# Minibinder variants against a bacterial DUF3310 domain-containing protein

Target, a bacterial DUF3310 domain-containing protein: MNDKNETTNPEYYRKWNIEPAVYIMENGLEFWRGNIIKYASRAGYKLYEGNDYFESEIKDLRKLIEYAEMRIEQIDFADNDGK

Starting minibinder, 94 residues: MSKKEKKEKKGKKIVKEVIELNDQLTLLLYKLIRVEQEEDDEEKKKTIKNLESKIDHLMSEIMKKLPKAKSNPKAQKIVERMVNQFLNNFFFDQ

Predicted structure:
């Protein structure tokens, strides 16, 4: 089967002029920053099994928030004297 | 420098080192995801094997640092949270 040029990438990434993985990789983004962009890019567009689109969007937004909270925790630990 | 100050500085150094390793590992995993989408050929196979070897090495380096964080409970919590999120995101939440 010759479907290579028609191989479907996940639809929710193809709507962007620059795919999130390309943006993350090409700019060398940190773990926390790259994953925030990943989940922000697909929130509301990816359907989780057993969920509707609103439930799925909330799920991805909550993942995004956890990465932001993790980074804040790291900053607080590194700069306790800086306050 | 006192012993207490040395332990505190060591904990901050370990957290910084694990963050740096985790950042490198993340980029390798995103690169692996992209390469896996390419057409199957021998060059792709060699690239994947090379990426997997680098990924294994970085994961091993992170695991070596985990026990060193135990003397600083806050550093230990931060490092463990990072590793757990990484594993859940890339290996368990496909």
């Amino acid at each position: 089967m010759n479907d290579k040029n028609e191989t479907t990438n996940p639809e929710y990434y193809r709507k962007w002029n620059i795919e999130p993985a390309v943006y993350i990789m090409e700019n060398g983004l940190e773990f926390w920053r790259g994953n925030i962009i990943k989940y922000a890019s697909r929130a509301g567009y990816k359907l989780y099994e057993g969920n509707d689109y609103f439930e799925s969007e909330i799920k991805d937004l909550r993942k995004l928030i956890e990465y932001a909270e993790m980074r804040i925790e790291q900053i607080d630990f590194a700069d306790n004297d800086g306050k | 420098m006192s012993k207490k100050e040395k332990k505190e500085k060591k904990g901050k150094k370990i957290v910084k080192e694990v963050i740096e390793l985790n950042d490198q590992l993340t980029l390798l995993l995103y690169k692996l995801i992209r390469v896996e989408q390419e057409e199957d050929d021998e060059e792709k196979k060699k690239t994947i094997k090379n990426l997997e070897s680098k990924i294994d090495h970085l994961m091993s380096e992170i695991m070596k640092k985990l026990p060193k964080a135990k003397s600083n409970p806050k550093a230990q919590k931060i490092v463990e949270r990072m590793v757990n999120q990484f594993l859940n995101n890339f290996f368990f939440d496909q």

The site is mostly helical. Binder helix 1 runs past target V22, M25 and F31, while helix 3 meets target F31, M70, E73 and the polar group N35, K38 and Y39. Both helices touch target F77. All structures and binding outcomes here are computational estimates, and none has been measured.

Each trial is compared with the parent, the best design so far. Changes are to the binder, and residues are the binder's unless assigned to the target.

## Trial 1: R34L/E39I/K74M

The binder is changed by R34L/E39I/K74M, and predicted binding is severely impaired. In the parent, R34 rests against target V22, K74 against target F77, and loop residue E39 has no stable partner. Three charged side chains become hydrophobic, but the variant cannot be placed reliably, so contacts cannot identify the cause. The parent stays.

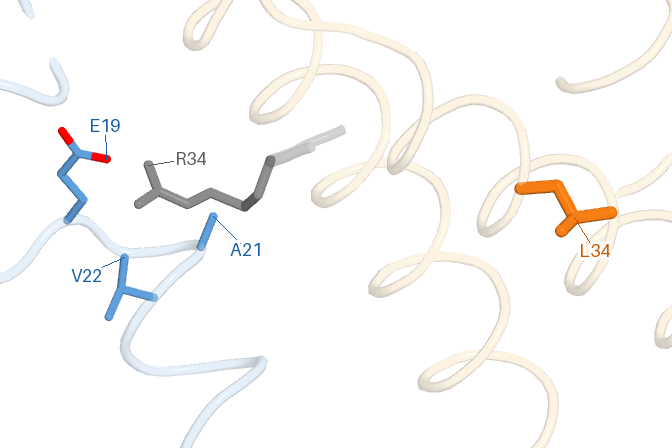
R34L near target E19, A21 and V22, with the variant overlaid on the parent's pose (old side chain gray, new orange, target blue). Only one of the repeated predictions is pictured each time, with dashes for its possible hydrogen bonds; a bond that most other predictions lack is treated as absent in the text.

## Trial 2: L27G/A75V/K77R

L27G/A75V/K77R seems binding-neutral in the model and is not kept. Glycine gives up the contact of L27 with target G28. V75 still touches target F77, R77 preserves the salt bridge to target E73, and R81 gains one to target E69. Small gains and losses may cancel.

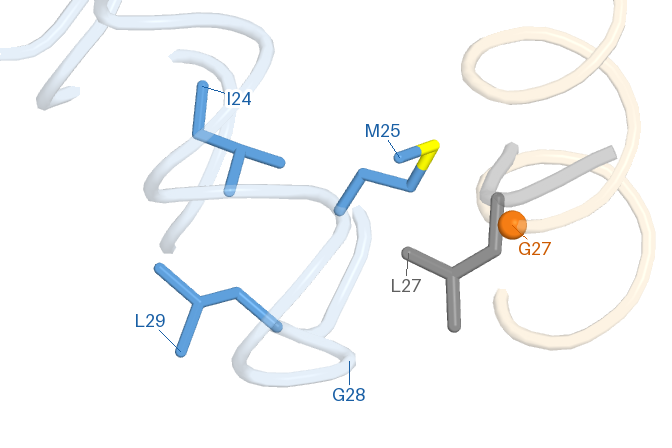
L27G beside target I24, M25, G28 and L29.

## Trial 3: Q37I/K77E

Calculations indicate that Q37I/K77E is neutral toward complex formation. I37 only grazes target N5, T8 and N9, where Q37 had no stable contact. Charge reversal at 77 removes the salt bridge to target E73, suggesting that this pair is dispensable. The parent stays.

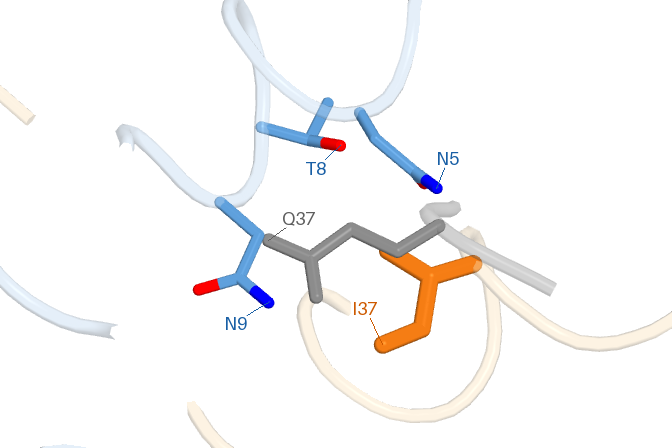
Q37I near target N5, T8 and N9.

## Trial 4: K31R/I78L/F86D

With K31R/I78L/F86D, predicted binding is impaired, and the variant is dropped. R31 still lies on target M25, and L78 adds target Q74 to its neighbors. D86 puts a carboxylate against target F31, while F90 loses contact with that ring. Charge on this hydrophobic surface is a plausible cause, though not an isolated one.

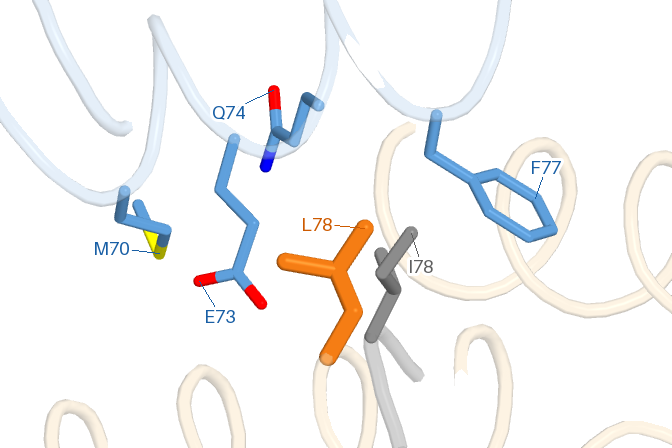
I78L beside target M70, E73, Q74 and F77.

## Trial 5: N22P/F86L

N22P/F86L seems to hurt modelled binding and is discarded. Both positions still touch target F31, but L27 loses target G28. Proline lacks the backbone NH that a helix needs and may distort helix 1, although its effect cannot be separated from that of the smaller side chain at 86.

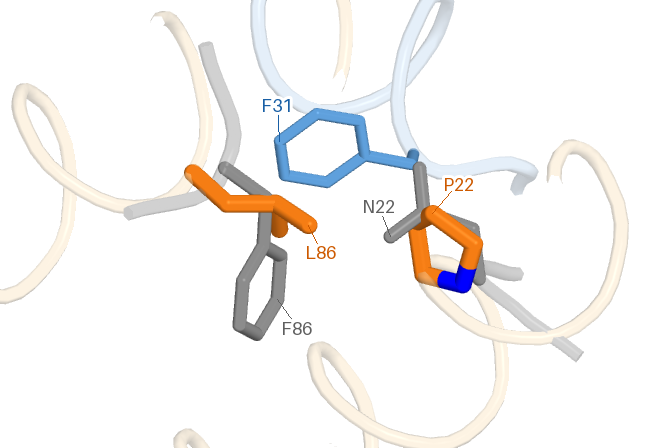
N22P and F86L around target F31.

## Trial 6: T26R/R34L

Calculations indicate that T26R/R34L disfavors complex formation, so the parent stays. R26 remains against target F31, and L34 shifts from target V22 to M25. N89 loses its hydrogen bond to target K38, and F90 leaves target F31. The long arginine may crowd this region, but R34L could also contribute.

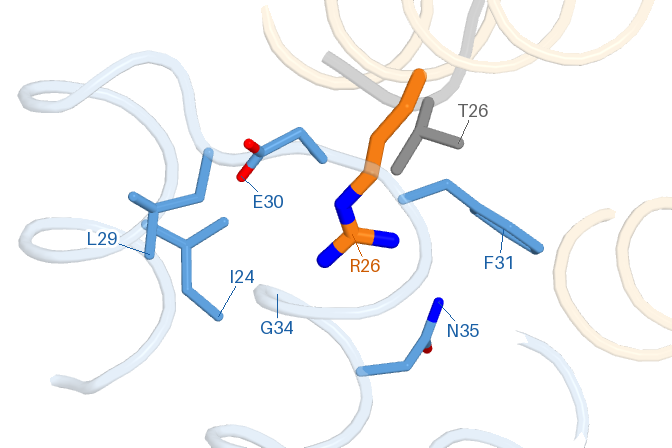
T26R among target I24, L29, E30, F31, G34 and N35.

## Trial 7: K74R/D93G

K74R/D93G has no net effect on predicted binding and is not kept. R74 stays on target F77 and adds a salt bridge to target D76, while G93 loses a marginal contact with target K63. Both interactions appear peripheral.

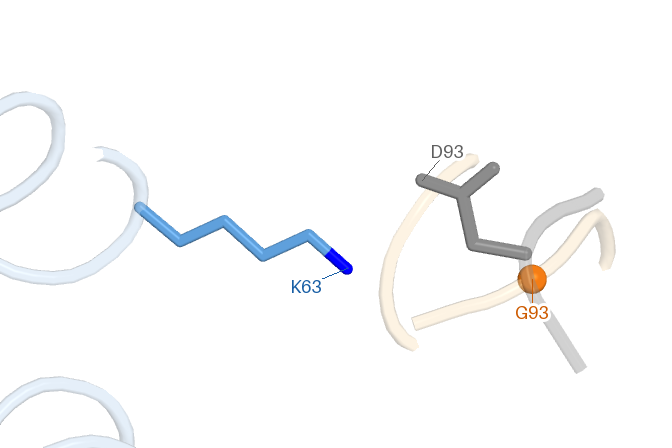
D93G near target K63.

## Trial 8: R34Y/N89D

R34Y/N89D seems to help modelled binding and becomes the parent. In helix 1, Y34 covers target M25 as well as V22, a nonpolar patch suited to a ring. In helix 3, D89 trades hydrogen bonds with target N35 and K38 for one with target Y67, keeping target Y39 and lying against both tyrosines. A carboxylate is a good acceptor for their hydroxyls. Either change could account for the gain.

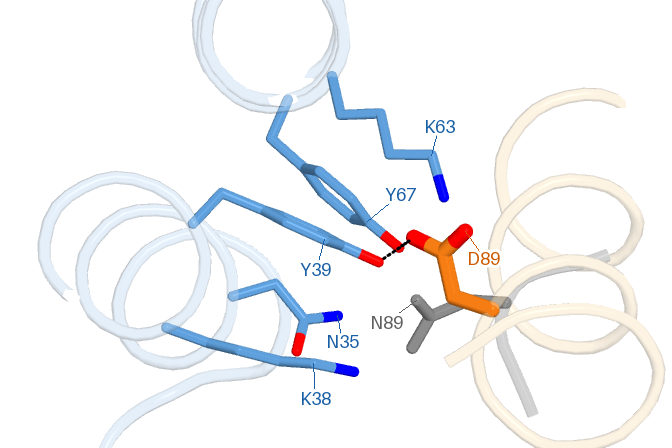
N89D among target N35, K38, Y39, K63 and Y67.

## Trial 9: E39P/M82F/F86L

Calculations indicate that E39P/M82F/F86L favors complex formation, and all three changes are carried forward. F82 keeps the methionine's contacts with target F31 and M70 and extends to target Q74. L86 stays on target F31, and P39 remains clear of the target. A larger residue at 82 and a smaller one at 86 may fit the ring better together. F86L's presence here also points to proline as the liability in trial 5.

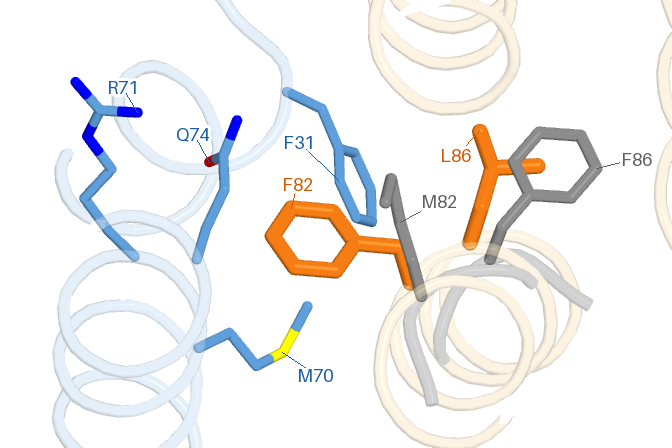
M82F and F86L beside target F31, M70, R71 and Q74.

## Trial 10: T26S/Q85N

With T26S/Q85N, predicted binding is enhanced, giving a new parent. Both side chains shrink without leaving target F31. N85 also retains target Y67 and M70, and adds a hydrogen bond to target E66 and a backbone hydrogen bond with target Y67. Shorter polar residues may let the helices settle closer, though neither change is tested alone.

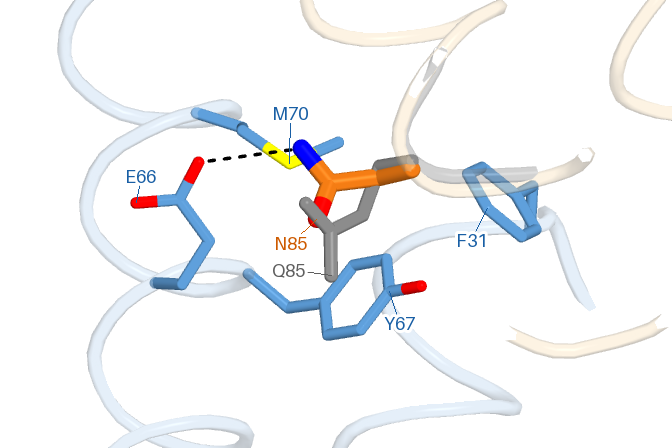
Q85N beside target F31, E66, Y67 and M70.

## Trial 11: Y34I/L86I

Y34I/L86I seems binding-neutral in the model and is not kept. I34 adds target A21 to the tyrosine's contacts, and I86 stays on target F31, although F90 loses that ring. Neither position appears to need an aromatic residue.

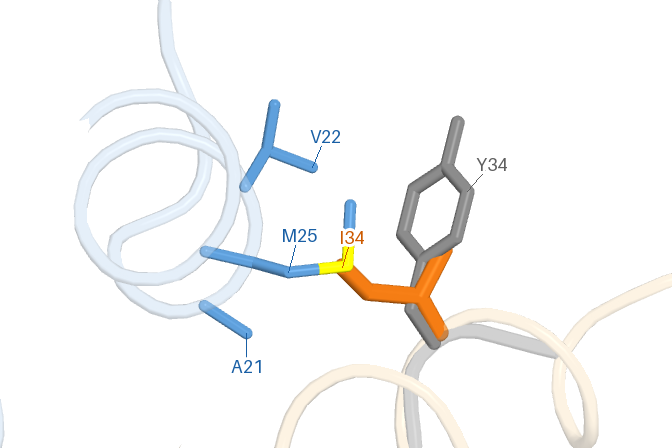
Y34I beside target A21, V22 and M25, with the parent overlaid on the new pose.

## Trial 12: D89A/Q94N

Calculations indicate that D89A/Q94N is neutral toward complex formation, so the parent stays. Alanine loses the aspartate's hydrogen bonds to target N35, Y39 and Y67 and its salt bridge to target K63. A89 instead makes a backbone hydrogen bond with target K38, as N94 does with target K38 and R42. These may compensate, or the aspartate may matter less than its contacts imply.

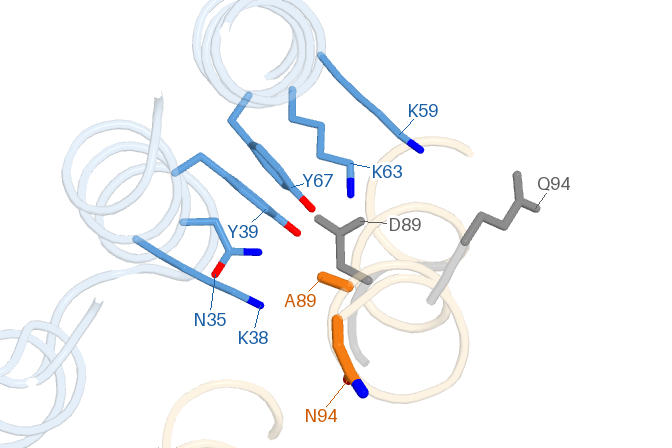
D89A and Q94N near target N35, K38, Y39, K59, K63 and Y67.

## Trial 13: D23E/L86H

D23E/L86H severely impairs predicted binding and is dropped. In the parent, D23 touches target E30 and hydrogen-bonds to the backbone of target F31, whose ring contacts L86. The variant has no reliable placement. A longer acid could miss the backbone bond, and histidine could be too polar for the ring, but both remain inferences.

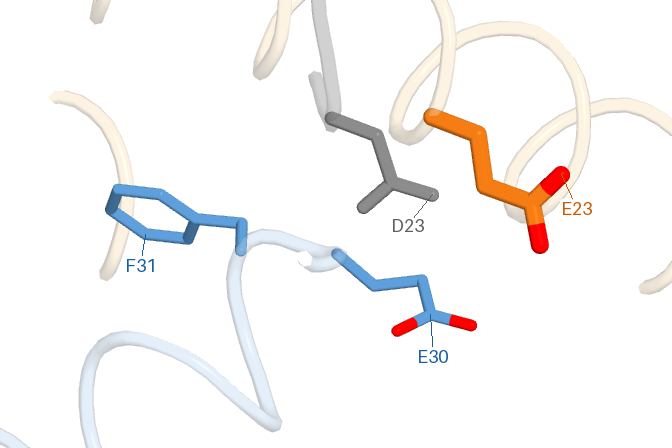
D23E near target E30 and F31.

## Trial 14: I19V/Y34R/I78L

I19V/Y34R/I78L seems to leave modelled binding unchanged and is not kept. V19 hardly reaches target Q74, while L78 gains that contact. R34 covers target A21, V22 and M25 and forms a salt bridge with target E19. Tolerance of the original arginine cautions against crediting tyrosine alone for trial 8.

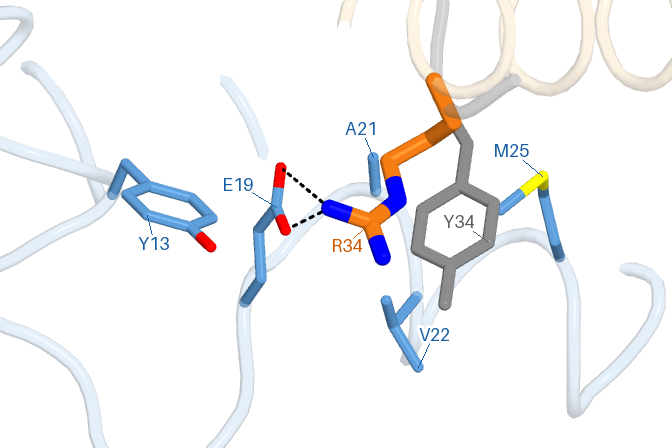
Y34R beside target Y13, E19, A21, V22 and M25.

## Trial 15: E8L/Y34K/F82E

Calculations indicate that E8L/Y34K/F82E is neutral toward complex formation, and the parent stays. L8 replaces a like-charge approach to target D81 with contact on target F77, and K34 pairs with target E19. E82 keeps target F31, loses target M70 and hydrogen-bonds to target Q74. The new interactions may offset the lost ring.

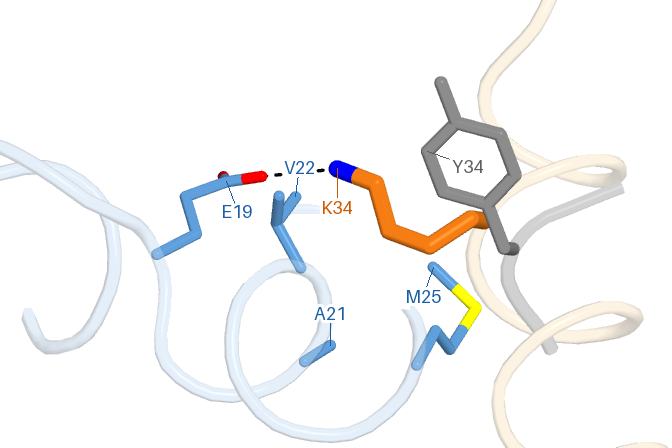
Y34K beside target E19, A21, V22 and M25.

## Trial 16: K12Y/I78V/D89T

With K12Y/I78V/D89T, predicted binding is impaired, and the variant is dropped. Y12 loses the lysine's contact with target D81 and its hydrogen bond to the backbone of target A78. V78 keeps target E73 and F77. T89 bonds to both target tyrosines but loses target N35 and K63. Since alanine was tolerated at 89 alongside Q94N, the loss at 12 may matter, but the cause is unresolved.

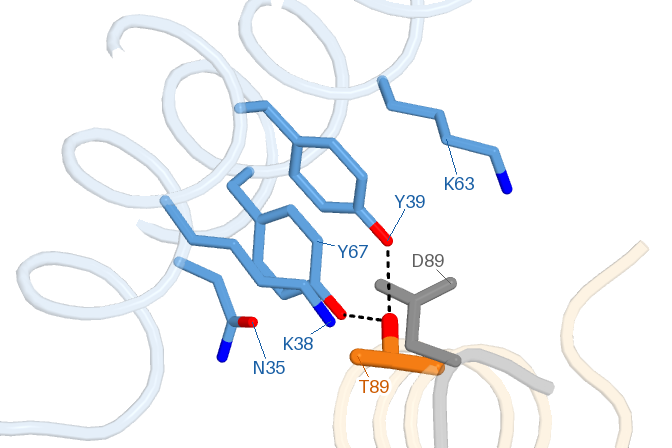
D89T among target N35, K38, Y39, K63 and Y67.

## Trial 17: E8Q/I19V

E8Q/I19V seems binding-neutral in the model and is not kept. Q8 still touches target D81 without the like charge, and V19 still reaches target Q74. The repulsion at this edge therefore appears minor.

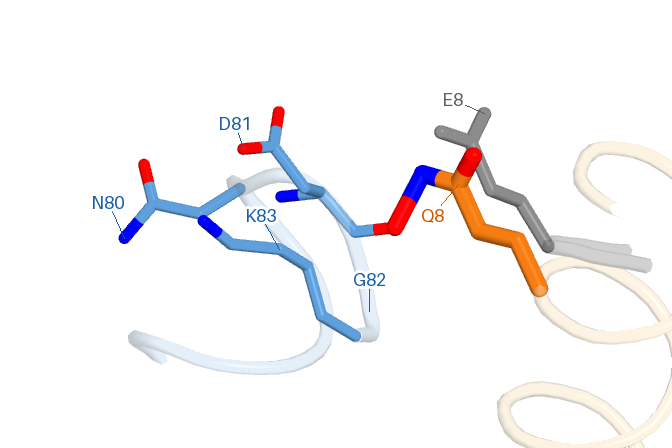
E8Q near target N80, D81, G82 and K83.

## Trial 18: S26Q/A75M/N85Y

Calculations indicate that S26Q/A75M/N85Y strongly disfavors complex formation, so the parent stays. All three side chains grow. M75 remains on target F77, and Y85 loses the backbone hydrogen bond with target Y67. Q26 bonds to target N35, while Y30 loses its own bond there and its contact with target K38. Crowding around target F31 would fit both this result and trial 6.

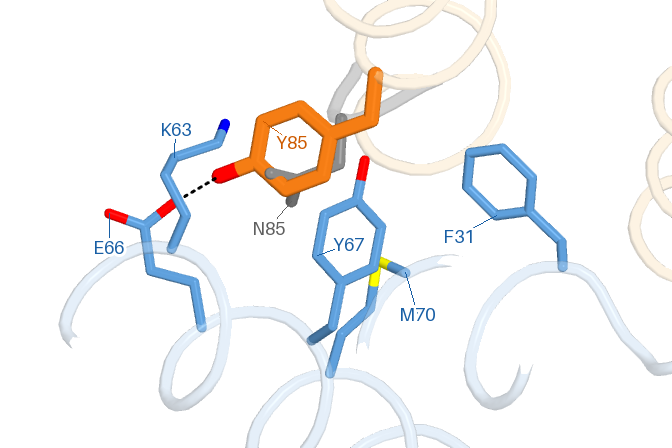
N85Y beside target F31, K63, E66, Y67 and M70.

## Trial 19: N72E/K74A

N72E/K74A has no net effect on predicted binding and is not kept. Both positions still touch target F77, which seems to accept varied side chains at this edge.

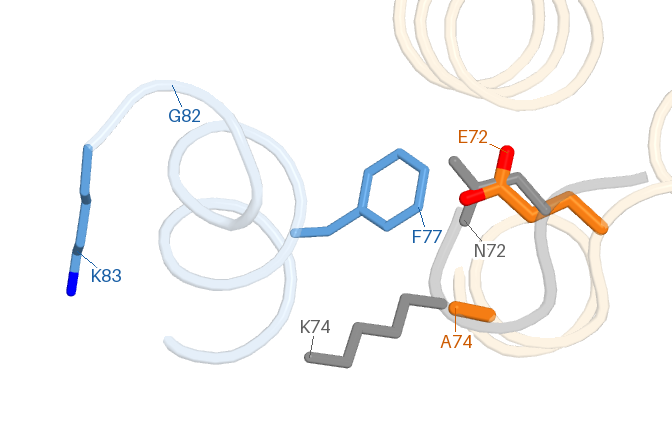
N72E and K74A near target F77, G82 and K83.

## The best design

The best design comes from trial 10 and carries T26S/R34Y/E39P/M82F/Q85N/F86L/N89D. Its interface is modelled with confidence, and its predicted binding is far better than the starting design's.

Final sequence: MSKKEKKEKKGKKIVKEVIELNDQLSLLLYKLIYVEQEPDDEEKKKTIKNLESKIDHLMSEIMKKLPKAKSNPKAQKIVERFVNNLLNDFFFDQ

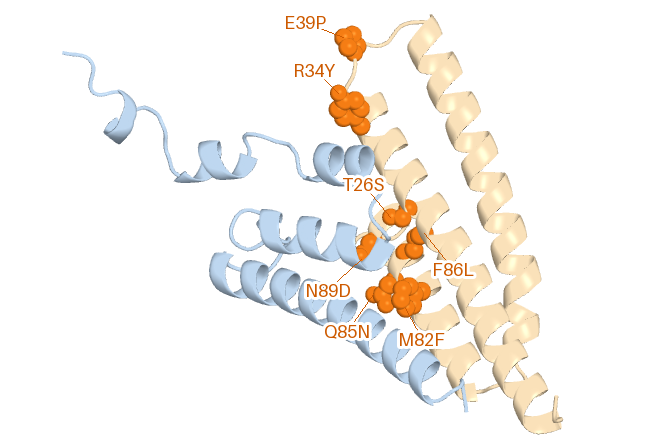
The final complex, with the target pale blue, the binder pale orange and side chains that differ from the start as orange spheres.

## What the predictions favor

The interface centers on target F31, surrounded by binder positions 23, 26, 82, 85, 86 and 90. The predictions favor a small residue at 26, a short amide at 85 and an aliphatic side chain at 86, with D23 bonding to the target backbone. Phenylalanine at 82 spans target F31 and M70, though glutamate is tolerated in one combination.

Y30 and D89 engage the polar group around target N35, although the aspartate appears replaceable. Position 34 accepts tyrosine, isoleucine, arginine or lysine near target M25. K12, V15 and I78 lie against target F77, and R81 pairs with target E66, E69 and E73. Positions 8, 72, 74 and 77 appear permissive.

The predictions argue against bulk at 26 or 85, aspartate or histidine at 86, and proline within helix 1. D23E, K12Y and R34L also appear only in variants predicted to bind worse. Every trial combines changes, so these preferences are inferences from combinations.